Substitutions in a minibinder against a Streptomycetaceae VOC family protein

Target, a VOC family protein: MNITSTTVALVVGDPAASSRFFTEHLGFREVLRTDGFVQLERDDAATDITLVLSDFAVAPNPPLDGYVSFTVTGIAEEAARLVAAGVKVTAPLTLQPWGAWTFGVLDPNGIDVQLAEWSEPGGAARSSGVRTGEGGRP

Starting minibinder, 67 residues: SREELERVKEEFKELSGRPNVVDNLVKYIDMLIVGGNAEKVRSEEFISGFPEEIRDYIRQLVEVLSQ

A model of the two together, with the target as the first chain:
């Protein structure tokens, strides 16, 4: 089997509210919006997200029992930014026993979003003390 | 028909340059039709909710998926 693409479709009561959450806080772009359908994309490894209005779902909207997880870089900075922005935190930034930092937030429709970053062996003991700026002219 | 659906999908993907959006739209519209909303997806209210430049493709998708 060869998987060529991935999309996560989320059935929600207010697609616009989730779209604002993902675009404003998680760097997604709206590539198409209608009243009952929103397509969100990023230019990196993140899955596409489709938001579907629950009034248009085939079956009764079951309780959402899951989460979307993004493995990121700079999780401590991202967690601080999200907290400062007033995003609802469901799980504080924590180093898990299996060696990952995790941080959890909740979107306005109850979508549970987790961020994760693997702790690097020896990474914290070394800094990039070399100049990293462009040009360097005063 | 499936052949007809794949032709419409391919034309839409080429025009839009957004193959993932087209695949997700097909699934969305099919879900609405299977769920008993076939009348709604044919309505002008539904079609006019889309950007004008793709409305003809949405009509074609609805027609093919309603078969």
């Amino acid at each position: 089997m060869n998987i060529t693409s991935t999309t996560v479709a989320l059935v929600v009561g207010d697609p616009a509210a989730s779209s604002r959450f993902f675009t404003e806080h998680l760097g997604f772009r709206e590539v198409l919006r209608t009243d009952g359908f929103v397509q969100l994309e990023r230019d990196d490894a993140a899955t596409d997200i489709t938001l579907v209005l629950s009034d248009f779902a085939v079956a009764p909207n079951p309780p959402l029992d899951g989460y979307v997880s993004f493995t990121v870089t700079g999780i401590a900075e991202e967690a601080a930014r999200l907290v400062a922005a007033g995003v609802k935190v469901t799980a504080p930034l924590t180093l898990q026993p299996w060696g990952a930092w995790t941080f959890g937030v909740l979107d306005p429709n109850g979508i549970d979003v987790q961020l994760a970053e693997w702790s690097e062996p020896g990474g914290a003991a070394r800094s990039s003390g070399v100049r990293t700026g462009e040009g360097g002219r005063p | 028909s499936r052949e007809e659906l794949e032709r419409v999908k391919e034309e839409f993907k080429e025009l839009s340059g957004r193959p993932n959006v087209v695949d997700n739209l097909v699934k969305y519209i099919d879900m609405l039709i299977v769920g008993g909303n076939a009348e709604k997806v044919r309505s002008e209210e539904f079609i006019s909710g889309f950007p004008e430049e793709i409305r003809d493709y949405i009509r074609q998708l609805v027609e093919v998926l309603s078969q």

The site lay across the target's strands and adjoining loops. Target Leu32, Phe37 and Val52, with Phe56 from a helix, formed a hydrophobic patch bordered by polar residues such as Thr7, Asp35, Gln39, Glu41, Asp48 and Asp55. The starting binder laid its second helix across this surface. All structures and outcomes here are model predictions, and none was tested by experiment. Each mutant was compared with the parent, meaning the best design at that point.

N20E, in binder helix 2, scored below the parent. Asn20 had hydrogen-bonded to target Asp48, whereas the mutant could not be placed reliably on the target. Repulsion between the new carboxylate and Asp48 was a likely cause.

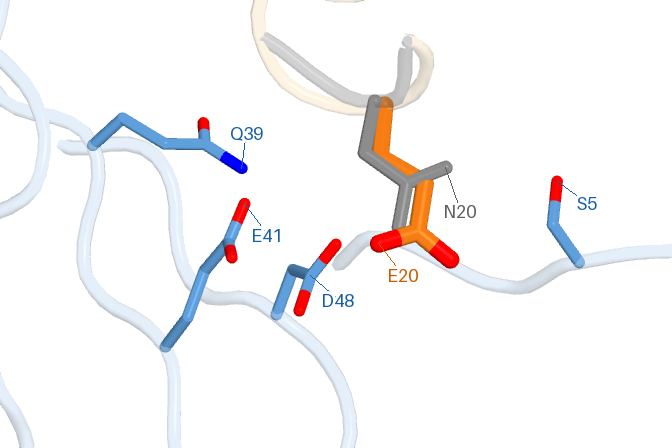
N20E laid onto the parent's pose, with the old side chain in gray, the new one in orange and target Ser5, Gln39, Glu41 and Asp48 in blue. Each close-up shows one of several predicted models, with close polar atoms joined by dashes; the text follows the consensus of the predictions, so the two can differ.

K40R, in helix 3, scored about level with the parent. Lys40 had rested against target Phe56; arginine kept that contact and added a salt bridge to target Asp55. An exposed ion pair may barely repay the cost of shedding water, and lysine was retained.

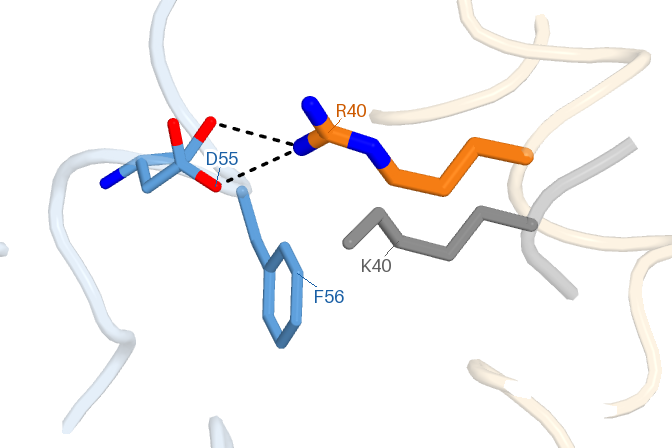
K40R beside target Asp55 and Phe56.

Together, N24Y and Y28I in helix 2 scored below the parent. Asn24 had hydrogen-bonded to target Thr7, Gln39 and Thr50, while Tyr28 lay against target Gly36, Phe37, Val52 and Phe56. The mutant had no dependable pose, and the loss could not be assigned to either substitution alone.

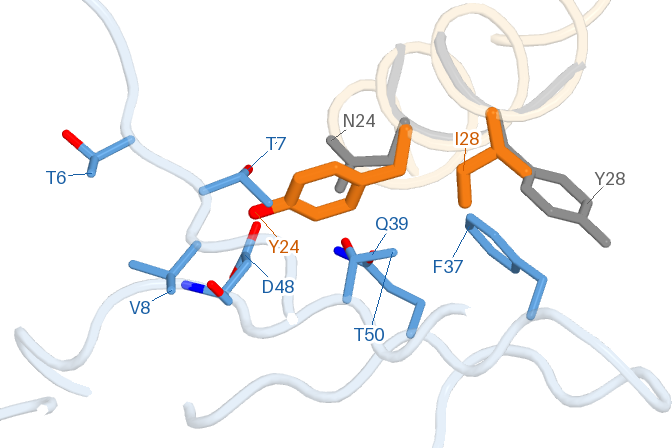
N24Y and Y28I laid onto the parent's pose, near target Thr7, Phe37, Gln39, Asp48 and Thr50.

The loop substitution P51L scored below the parent. Pro51 had touched target Leu32, and with leucine the binder's placement became uncertain. Leucine is also hydrophobic, so proline's compact shape or its restraint of the backbone may have been what mattered.

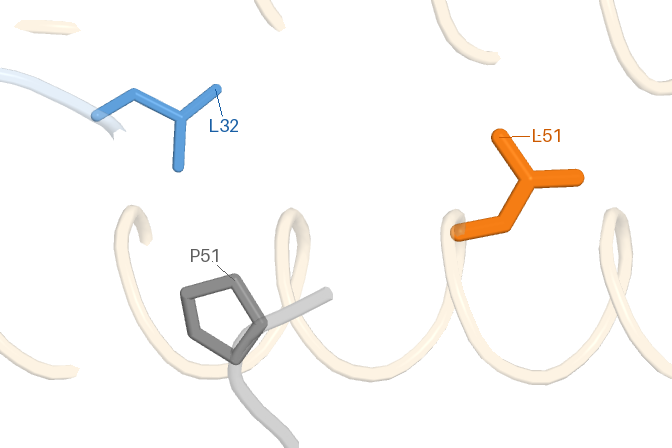
P51L laid onto the parent's pose, beside target Leu32.

With L32V in helix 2, the binder scored below the parent. Its own Leu32 had packed against target Phe56, and no trustworthy pose emerged with valine. Being shorter and less suited to helices, valine perhaps failed to maintain that packing.

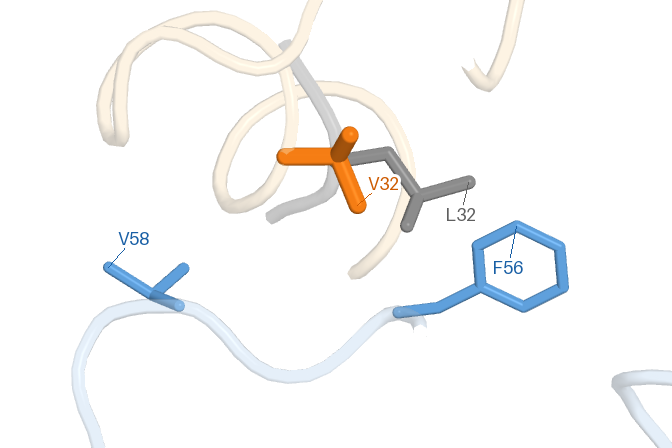
Binder L32V with target Phe56 and Val58.

The mutant combining N37R in helix 3 and G49Q in helix 4 scored far above the parent. Asn37 had only grazed target Phe56, whereas Arg37 packed against it and hydrogen-bonded to the backbone of target Asp55. Gly49 had scarcely reached target Arg33 and Thr34, whereas Gln49 lay on target Thr34 and Asp35 and hydrogen-bonded to the Asp35 backbone. Elsewhere, binder Met31 gained contact with target Val52 and Phe56, and binder Asn20 a hydrogen bond to target Ser5. The longer side chains may have steadied the binder at the edges of the patch, though their separate shares were unknown. Both were carried forward.

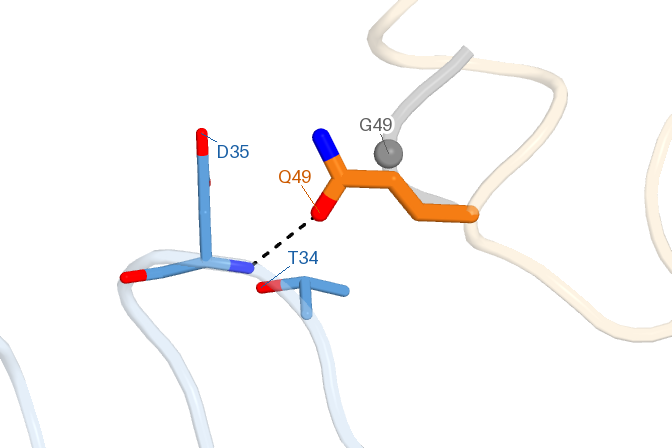
G49Q beside target Thr34 and Asp35.

Q49A scored far below this new parent. Alanine could not supply glutamine's hydrogen bond to the target Asp35 backbone and offered less surface for packing, and the predicted complex became unreliable. Since binder Arg37 was still present, Gln49 evidently mattered in its own right.

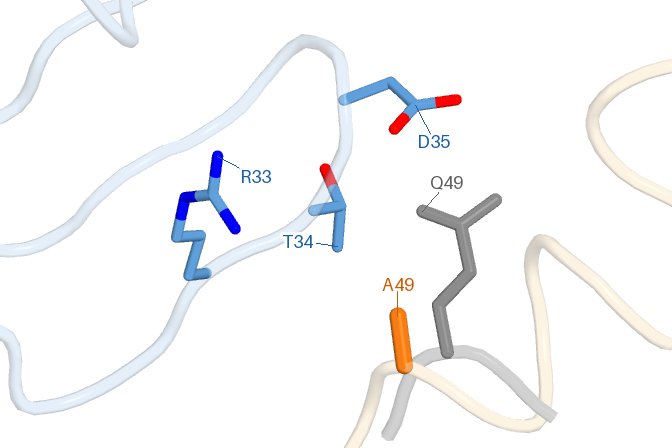
Q49A with target Arg33, Thr34 and Asp35.

At the same position, Q49F scored far below the parent. Glutamine's fit against target Thr34 and Asp35 gave way to an uncertain pose. Taken with alanine, this suggested that the polar loop favored a hydrogen-bonding partner, for which bulk was no replacement.

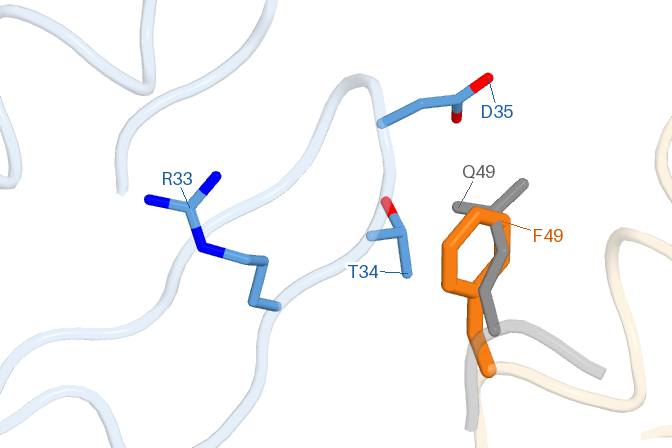
Q49F with target Arg33, Thr34 and Asp35.

R18G, in the loop before helix 2, scored much the same as the parent and was not kept. Arg18 had touched target Val31 and formed a salt bridge with target Glu41, but also sat near the positive charge of target Arg29. Glycine made no lasting contact, while binder Asn20 gained a hydrogen bond to the target Thr6 backbone. The losses and gains may have roughly cancelled.

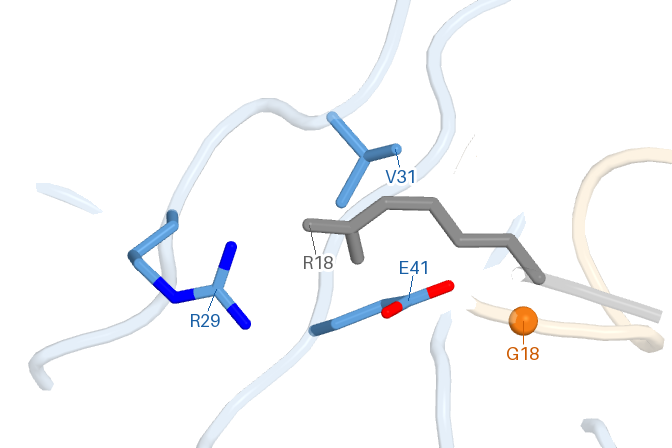
R18G near target Arg29, Val31 and Glu41.

I54Y, in helix 5, scored above the parent and was carried forward. Ile54 had only brushed target Leu32, and Tyr54 made no consistent contact with the target, so the contacts did not explain the gain.

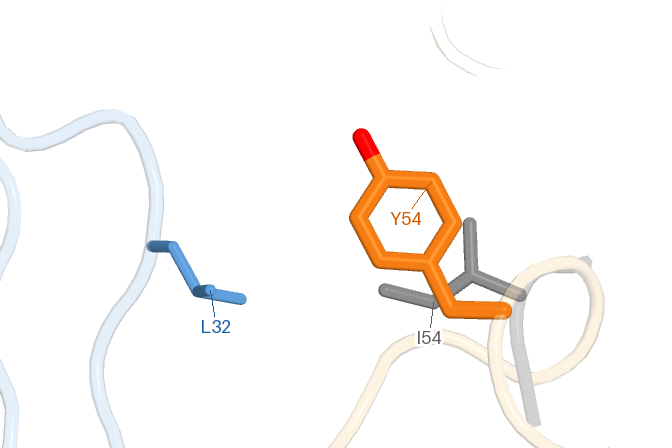
I54Y shown with target Leu32.

V21L, in helix 2, gave a mutant that scored above the parent. In that parent Val21 touched only target Gln39; leucine kept this contact and also reached target Leu32 and Phe37. Its extra length probably filled space over the hydrophobic patch. This mutant became the parent.

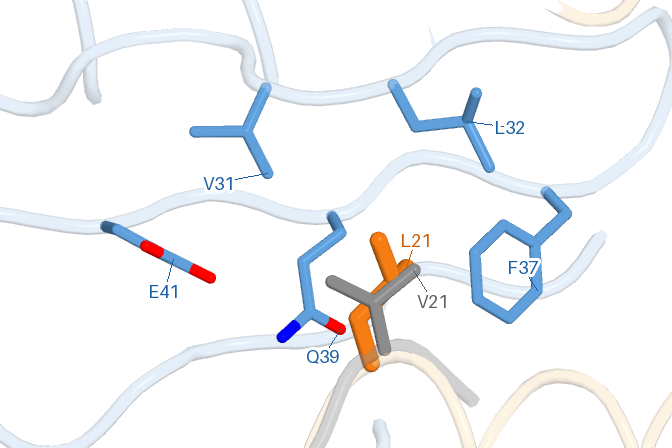
V21L among target Val31, Leu32, Phe37, Gln39 and Glu41.

Pairing L21T with L32Y left the binder scoring far below the parent. Thr21 kept contact with target Gln39 but lost Leu32 and Phe37. Tyr32 gave up leucine's packing on target Phe56, instead lying against target Asp55 and Val58 and hydrogen-bonding to Asp55. Binder Tyr28 also lost target Phe56, binder Met31 lost target Val52, and binder Lys40 lost a salt bridge to target Asp35. Poorer hydrophobic packing was a plausible cause, with either substitution or both responsible.

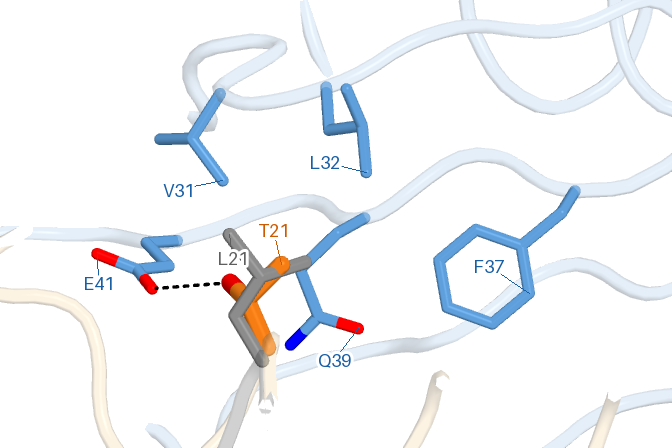
L21T among target Val31, Leu32, Phe37, Gln39 and Glu41.

N20R with N24Y scored on a par with the parent. Asn20 had touched target Thr7 and hydrogen-bonded to Asp48; Arg20 lay against target Ser5 and Asp48 and formed salt bridges with Glu41 and Asp48. Tyr24 traded asparagine's hydrogen bonds to target Gln39 and Thr50 for ones to Asp48 and the Thr6 backbone, while contacting Thr7, Phe37, Gln39 and Asp48. Binder Arg18 lost its salt bridge to target Glu41. One polar network seemed to have replaced another of similar worth, and the asparagines stayed.

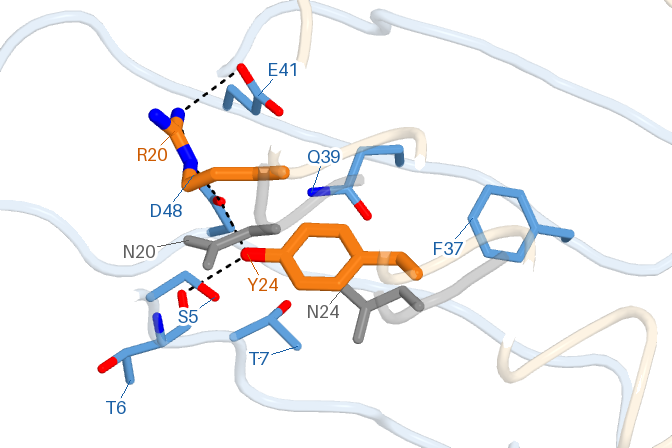
N20R and N24Y with target Ser5, Thr6, Thr7, Phe37, Gln39, Glu41 and Asp48.

The double mutant L32Q and Q49G scored far below the parent. Gln32 lost leucine's hold on target Phe56, and Gly49 lost the contacts with target Asp35, only skimming Arg33 and Thr34. Binder Tyr28 and Met31 came away from target Phe56, and Met31 from target Val52, although binder Arg37 gained a salt bridge to target Asp55. The result agreed with the earlier single substitutions at both positions without separating their effects.

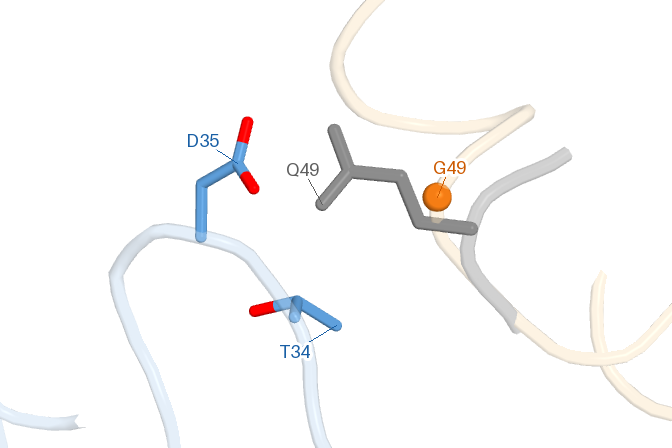
Q49G beside target Thr34 and Asp35.

L21S scored far below the parent. Serine hydrogen-bonded to target Glu41 in place of leucine's packing against target Leu32, Phe37 and Gln39, and binder Pro51 also lost target Leu32. The new polar contact apparently could not make up for uncovering the hydrophobic patch.

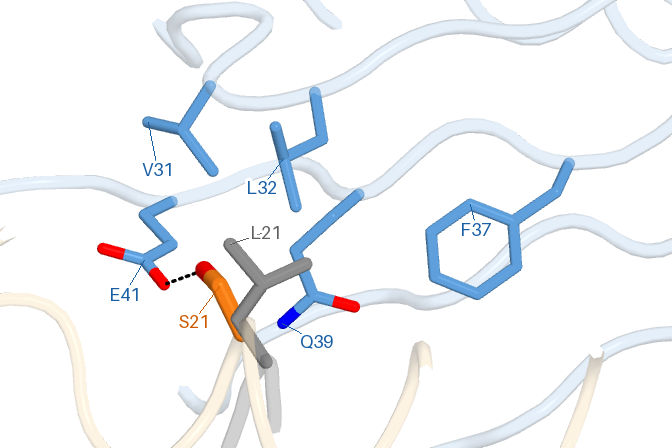
L21S among target Val31, Leu32, Phe37, Gln39 and Glu41.

For L25V, in helix 2, the score was essentially unchanged. Leu25 had touched target Leu32 and Phe37, and valine kept only Phe37. Other binder residues, including Leu21, may have covered target Leu32 well enough. The parent retained leucine.

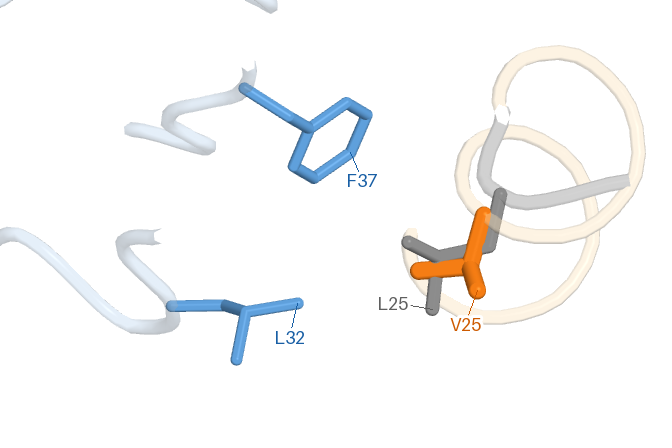
L25V beside target Leu32 and Phe37.

The L21G mutant scored far below the parent. Glycine removed the side chain that had met target Leu32, Phe37 and Gln39, and no reliable pose remained. Lost packing was the likely reason, perhaps compounded by glycine's tendency to loosen helices.

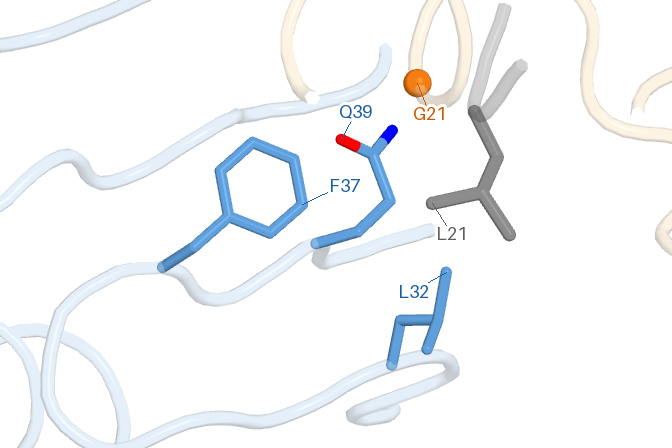
L21G with target Leu32, Phe37 and Gln39.

The best design overall carried V21L, N37R, G49Q and I54Y. It scored far above the starting binder, and its interface was predicted with confidence.

Final sequence: SREELERVKEEFKELSGRPNLVDNLVKYIDMLIVGGRAEKVRSEEFISQFPEEYRDYIRQLVEVLSQ

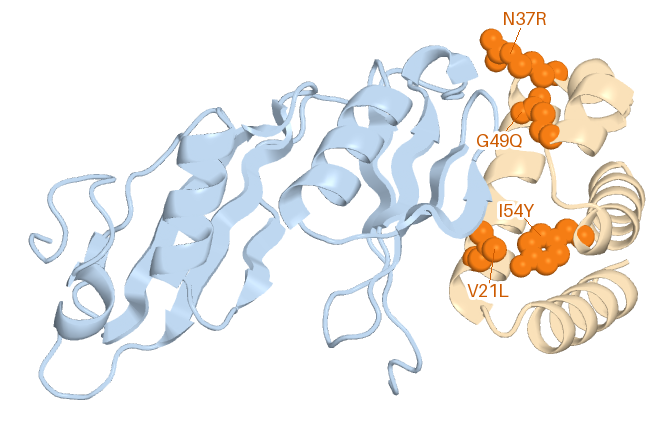
The whole final complex, with the target in pale blue, the binder in pale orange and the side chains changed by V21L, N37R, G49Q and I54Y as orange spheres.

The predictions favored a binder whose second helix covered the target's hydrophobic patch. Binder Leu21 and Leu25 lay on target Leu32 and Phe37, while binder Tyr28, Met31 and Leu32 gathered around target Phe56. Position 21 did best with a hydrophobic side chain of leucine's reach, ahead of valine and far ahead of serine or glycine. Binder position 32 also preferred leucine, whereas position 25 tolerated valine.

At the edges, the predictions favored Gln49 hydrogen-bonding to the target Asp35 backbone, and proline at binder position 51. Binder Arg37 reached the target Asp55 backbone but was never tested alone, and Tyr54 helped without any steady target contact. Added salt bridges brought no clear benefit, and binder Arg18 was dispensable. The changes to avoid for predicted binding were small or polar residues at position 21, a shorter side chain at 32, loss of the hydrogen-bonding side chain at 49, and an acidic residue at 20 facing target Asp48.